The surface this binder covers is formed by helices, a neighbouring strand and nearby loops, with hydrophobic side chains lying among charged ones. It belongs to an NTF2-related export protein from Tieghemiomyces parasiticus.

Target sequence: MANVPPLAAVAERDARAFVDLYYQTADTDPAALHRFYTDTSLIVANGHGYQGFAQYYTQALQPLATSSHEVQGFDAQPLAAWNAPLPASAPCNVLVQVSGVVQYGSTVESRPFTHSFLLTPNPTTPGTLYISNASFRLV

The starting design is a 75-residue minibinder that lays a four-stranded sheet against this surface.

Starting sequence: GFRKEYFEIDDFRVHIFVFKDGMAVIIEDKKRGKKYIFPIKNLNPDELVKDIKDEKLKKVVKEKLEEHKEKWKSS

Structure prediction before any mutation:
Amino acid sequence: MANVPPLAAVAERDARAFVDLYYQTADTDPAALHRFYTDTSLIVANGHGYQGFAQYYTQALQPLATSSHEVQGFDAQPLAAWNAPLPASAPCNVLVQVSGVVQYGSTVESRPFTHSFLLTPNPTTPGTLYISNASFRLV
Amino acid sequence: GFRKEYFEIDDFRVHIFVFKDGMAVIIEDKKRGKKYIFPIKNLNPDELVKDIKDEKLKKVVKEKLEEHKEKWKSS
């Protein structure tokens, strides 16, 4: 058995589920993605910046045809010391980095993308997380 | 924002996401090598679990969702 720190193992497990849900939501009901964000979230997509999901959705997502994402890889890392024990009550930030391809509408062209997320404990709602920062890039 | 829970039962791995106005469930069936994503819905555990075939799993997932729904109401 590899000596993977428990915090890193939990972060990877939970990030896999987050990524699965995020892109299924993006592909079927992108408006519902607001649930992952707050109005203080900072989002960059293809070089354009947005504050909060409402602005991101109306200016960047809503004009797009229906997406179909295929995740080809991801990494998740807790922003803590590698040997830090699994905290009983002190959550940490998790950086999630995704790569894959996406198709829009009826086109057959798949475009490579990268997507990073910072999952952050919500200081005003203990026990919850939100996307505090995200960056999306069509490659 | 969201709250996240993970648990295992029999050959299933279960992830629950709880949002202020909705919930979602991901079920990994290890025996069949399949994954089922039940998308973000309003806070209605019955609607979320209605398509879960395994009755034991359905009951446990529903109970967990009801617990989380009550926690949102009290926070």
């Amino acid at each position: 058995m590899a000596n993977v720190p428990p915090l890193a193992a939990v972060a990877e497990r939970d990030a896999r589920a987050f990524v699965d849900l995020y892109y299924q939501t993006a592909d079927t009901d992108p408006a519902a993605l607001h649930r992952f964000y707050t109005d203080t979230s900072l989002i960059v997509a293809n070089g354009h910046g947005y504050q909060g999901f409402a602005q991101y959705y109306t200016q960047a997502l809503q004009p797009l045809a229906t997406s179909s994402h295929e995740v080809q890889g991801f990494d998740a890392q807790p922003l803590a010391a590698w040997n830090a024990p699994l905290p009983a009550s002190a959550p940490c930030n998790v950086l999630v980095q995704v790569s894959g391809v996406v198709q829009y509408g009826s086109t057959v062209e798949s475009r490579p993308f990268t997507h990073s997320f910072l999952l952050t404990p919500n200081p005003t709602t203990p026990g919850t997380l939100y996307i505090s920062n995200a960056s999306f890039r069509l490659v | 924002g969201f709250r996240k829970e993970y648990f295992e039962i029999d050959d299933f791995r279960v992830h629950i996401f709880v949002f202020k106005d909705g919930m979602a469930v991901i079920i990994e069936d290890k025996k069949r090598g399949k994954k089922y994503i039940f998308p973000i819905k309003n806070l209605n555990p019955d609607e979320l679990v209605k398509d879960i075939k395994d009755e034991k799993l359905k009951k446990v997932v529903k109970e967990k969702l009801e617990e989380h729904k009550e926690k949102w109401k009290s926070s």

Nothing here is measured: every structure and outcome is a prediction. Each trial mutates the running best, initially the starting design.

Q: What does K41D do in a binder loop?

A: Predicted binding is about the same. The lysine has no lasting target contact, and the aspartate only grazes target R35, so reversing the charge seems to matter little. The starting design stays.

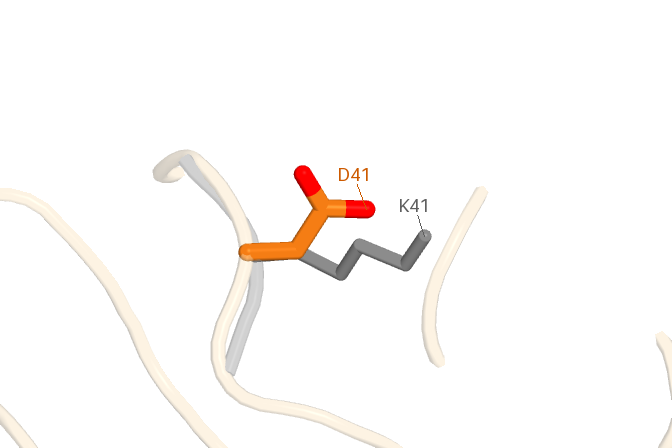
K41D, with no target residue close enough to draw; close-ups show old side chains in gray, new ones in orange and target residues in blue. In every panel, a dashed line is a polar contact in that particular model; the description keeps to bonds found in a majority of the models.

Q: What happens with F2P, F19I and K35E together?

A: The modelled interaction gets much weaker. No reliable pose emerges, so only the original contacts can guide us. Binder F2, on the first strand, packs against target F36 and L129 and hydrogen-bonds to the L129 backbone, a pairing proline could disrupt. Binder F19, on the second strand, meets target L21, R35 and F36. Binder K35, on the fourth, forms a salt bridge with target D20, which glutamate would likely repel. Any of these could contribute.

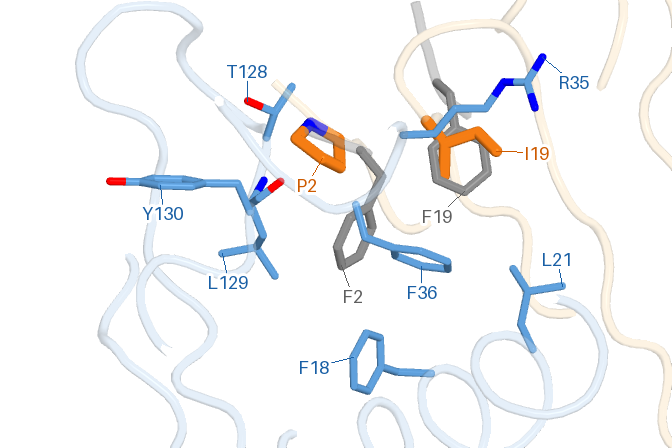
F2P and F19I laid onto the earlier pose, near target R35, F36 and L129.

Q: How does H15K fare on the second strand?

A: It comes out behind in the prediction. Histidine packs against target R13 and A17, while lysine keeps only A17. A flexible, positive side chain is probably a poorer neighbour for arginine than a compact ring.

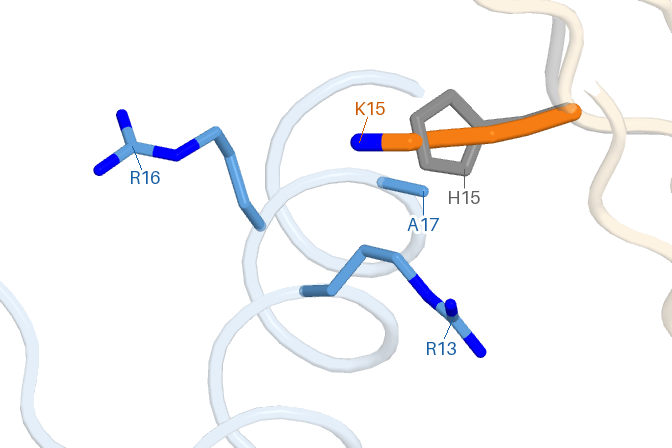
H15K with target R13, R16 and A17.

Q: What about D21F, in the loop after that strand?

A: The prediction hardly moves. A salt bridge with target R35 gives way to a glancing contact, suggesting that this charge pair contributes little overall.

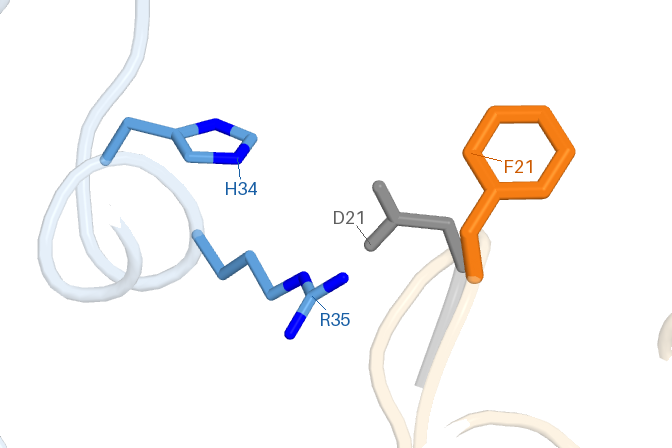
D21F with target H34 and R35.

Q: What does R3Y change on the first strand?

A: The predicted effect is neutral. Arginine hydrogen-bonds to the backbone of target P126 and rests against T128. Tyrosine lies against target G127 and T128 instead, while binder W72 gains contact with target T125 and T128. The exchange appears even.

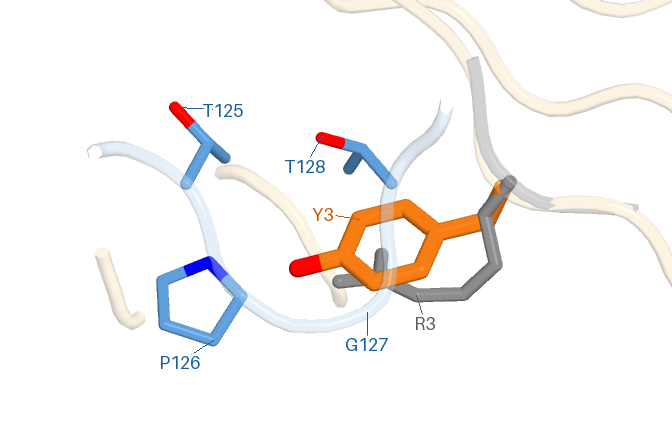
R3Y beside the target loop from T125 to T128.

Q: And K35H?

A: The modelled interaction holds steady. Histidine gives up the salt bridge and only brushes target R16 and D20. This charge pair also looks dispensable, though removing a charge differs from reversing it.

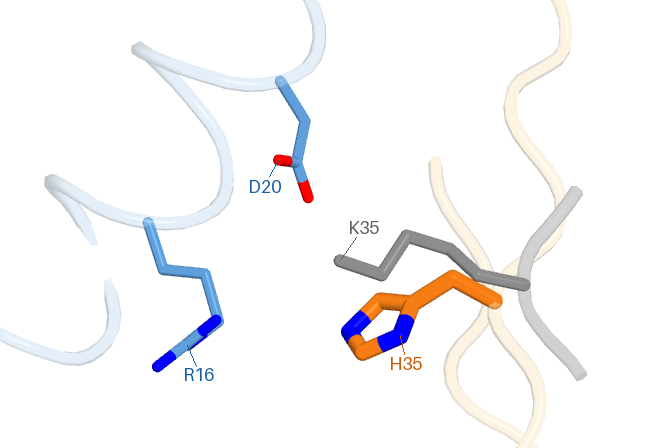
K35H with target R16 and D20.

Q: How do R3Q, Y6I and F19Y fare together?

A: Predicted binding is much weaker. Binder Q3 lies against target G127 and T128 without the hydrogen bond to P126, and binder I6 keeps the first strand's contact with target R13. Binder Y19 retains target R35 and F36 but loses L21, perhaps because its hydroxyl suits that hydrophobic patch poorly. The binder's own R13 also ends up against target R13, pairing like charges. No single mutation can be blamed.

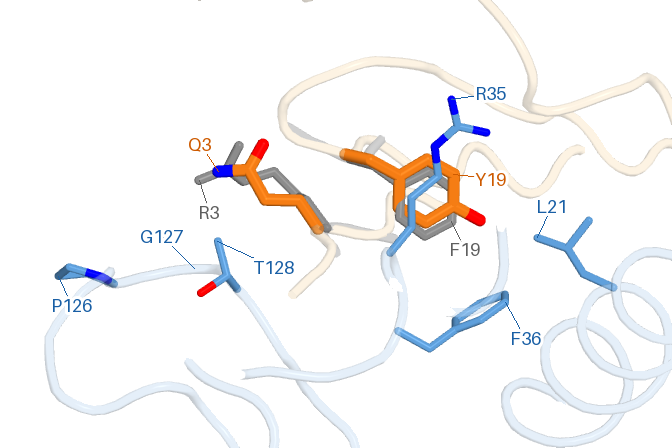
F19Y and R3Q with target L21, R35, F36 and P126 to T128.

Q: What comes of K4M, I26V and E28Y?

A: The trio comes out ahead in the prediction. On the first strand, methionine still packs against target D14, giving up lysine's salt bridge but also its like-charge encounter with target R13. On the third, valine keeps target A17 and releases L21. Nearby, binder E28 has no lasting contact, whereas tyrosine packs against target R16 and A17 and hydrogen-bonds to their backbone and to D20. Replacing an acid near D20 with a hydrogen-bonding ring plausibly helps, but the credit cannot be divided. All three mutations enter the running best.

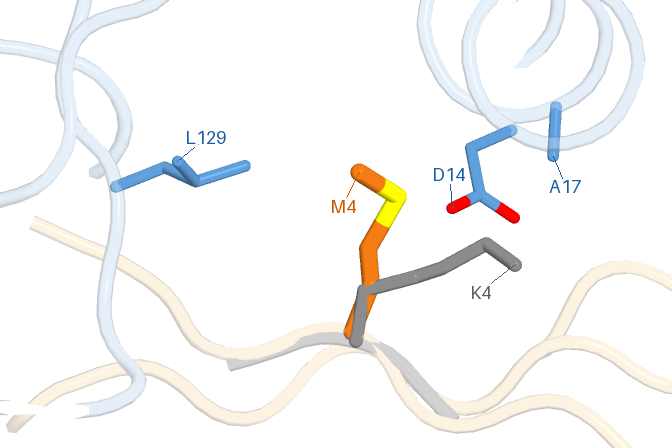
K4M with target D14, A17 and L129.

Q: What follows from G1L, F2T and V26M?

A: The predicted effect is strongly negative. At the binder's tip, leucine reaches target N122 and Y130, keeping the backbone hydrogen bond to R35 but losing the one to Y37. Threonine preserves the backbone pairing with target L129 yet loses phenylalanine's packing against F18, F36, L129 and Y130. Methionine extends from target A17 to D20 and L21, while binder Y28 loses some of its contacts. The missing ring at position 2 is a plausible cause, though it is not tested alone.

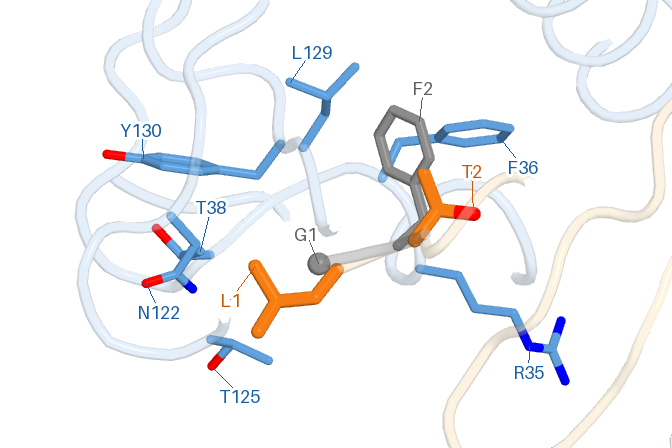
G1L and F2T with target R35, F36, N122, L129 and Y130.

Q: Where does R3L leave the design?

A: Predicted binding is essentially unchanged. Contact shifts from target T128 to G127. Together with the tyrosine result, this suggests that binder position 3 accepts varied chemistry.

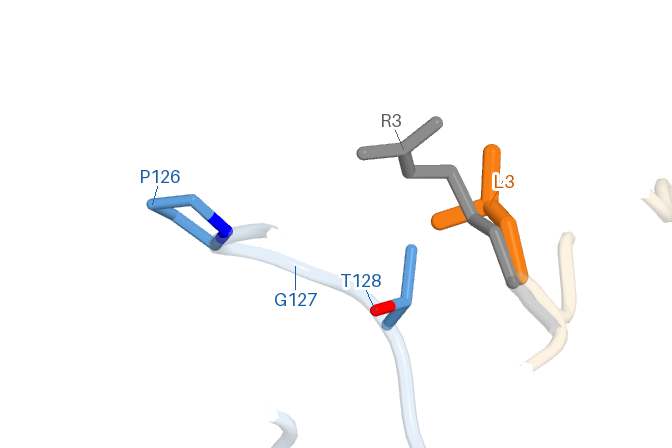
R3L with target P126, G127 and T128.

Q: What is the effect of F2Y, F17Y and D21A?

A: They finish level in the prediction. Binder Y2 keeps target F36, L129 and the backbone pairing, but loses F18 and Y130. On the second strand, binder Y17 retains target A17 and L21 and swaps packing against F18 for a hydrogen bond to its backbone. Alanine trades the salt bridge with target R35 for a backbone hydrogen bond. Keeping both rings may explain the tolerance. The running best is unchanged.

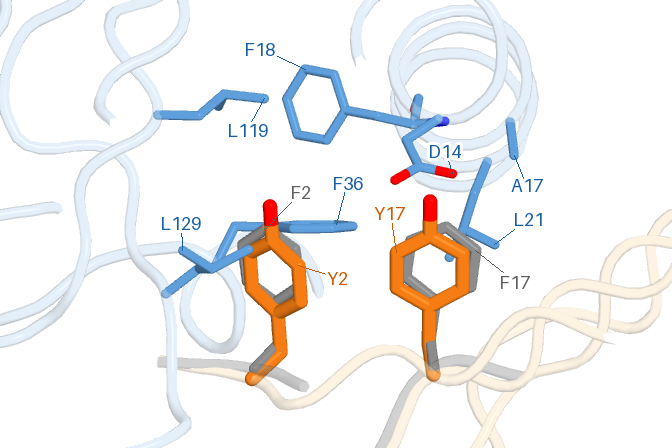
F2Y and F17Y with target A17, F18, L21, F36 and L129.

Q: What does I16G do on the second strand?

A: The modelled interaction gets weaker. Neither residue makes steady target contact, so the interface offers no explanation. Isoleucine favors strands and glycine is flexible, so the sheet may lose support.

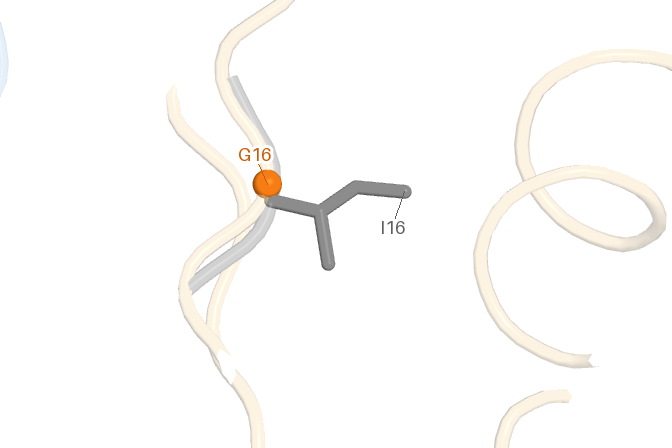
I16G, with no target residue close enough to draw.

Q: How does P39I play out on the fourth strand?

A: Predicted binding is stronger. Proline only skims target Q24, whereas isoleucine packs against target L21. A branched hydrophobic side chain suits both that leucine and a strand, which probably explains the gain. Elsewhere, binder D21 adds hydrogen bonds with target H34 and R35, while binder Y28 loses its bonds to the target backbone. P39I joins the running best.

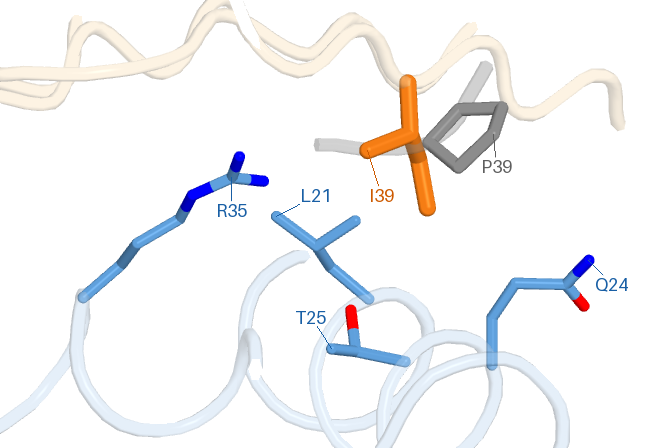
P39I with target L21, Q24, T25 and R35.

Q: What about Y6F, F19I and Y28K?

A: This variant falls far behind in the prediction. Binder F6 still meets target R13, but binder I19 keeps only R35 and loses F36. Binder K28 replaces none of tyrosine's contacts with target R16, A17 and D20. The two R13 side chains, binder and target, again crowd together. Losing the rings at 19 and 28 may both be costly.

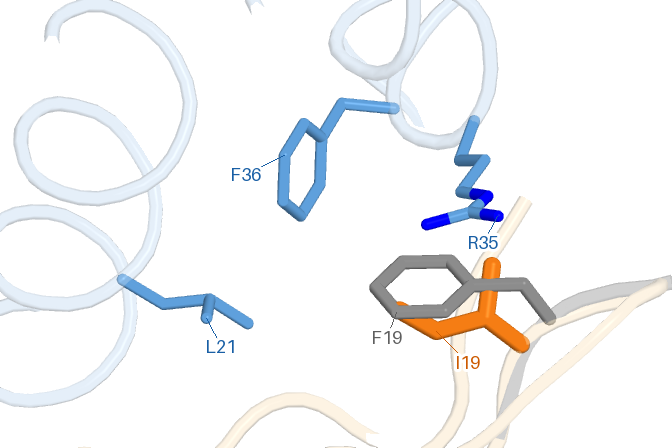
F19I with target L21, R35 and F36.

Q: What does F17L do?

A: The predicted effect is negative. Phenylalanine spans target A17, F18 and L21, while leucine reaches only L21. Since tyrosine is tolerated in an earlier combination, the position seems to need a ring's breadth as well as hydrophobicity.

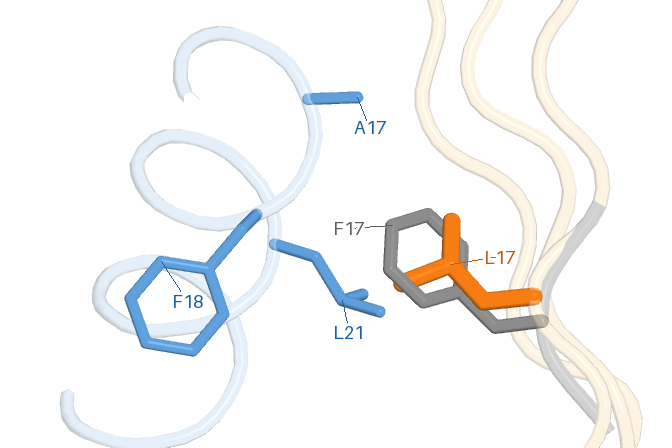
F17L with target A17, F18 and L21.

Q: And F19I on its own?

A: Predicted binding is weaker, though less so than with Y6F and Y28K alongside. Isoleucine keeps target R35 but misses F36, and hydrogen bonds from binder G1 and D21 to the same region disappear. The longer, flat phenylalanine probably helps seat this edge of the sheet.

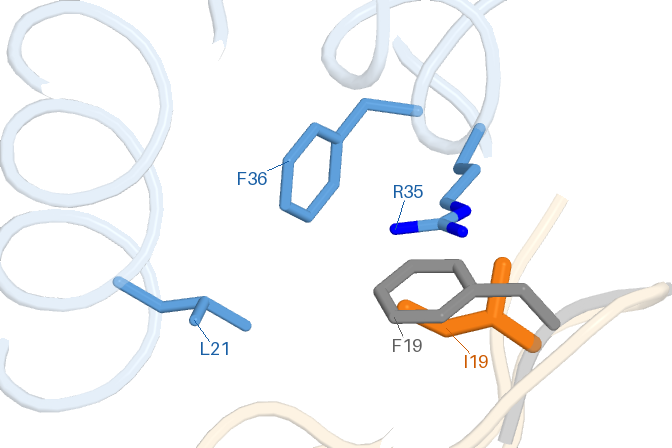
F19I with target L21, R35 and F36.

The best design overall carries K4M, I26V, E28Y and P39I. It comes out ahead of the start in the prediction, with a confidently modelled interface.

Final sequence: GFRMEYFEIDDFRVHIFVFKDGMAVVIYDKKRGKKYIFIIKNLNPDELVKDIKDEKLKKVVKEKLEEHKEKWKSS

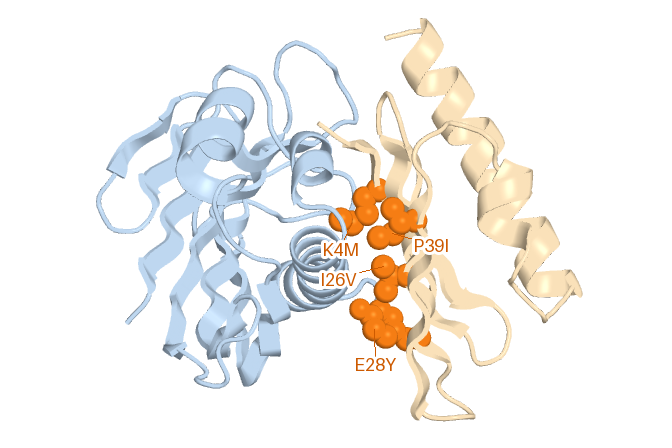
The final complex, with the target in pale blue, the binder in pale orange and side chains that differ from the start as orange spheres.

For this target, the predictions favor a sheet presenting aromatic and hydrophobic side chains. The clearest support is for a ring at binder position 17 over target A17, F18 and L21, phenylalanine at 19 against target R35 and F36, isoleucine at 39 against target L21, and histidine rather than lysine at 15 beside target R13.

Combined mutations also point to a ring at binder position 2, with its backbone paired to target L129, and to tyrosine at 28 beside target R16, A17 and D20, accompanied by binder M4 and V26. Binder positions 3, 21, 35 and 41 tolerate the single mutations tried, even when a salt bridge is lost. The predictions argue against shrinking the interface rings, bringing positive charge near target R13, or putting glycine at binder position 16.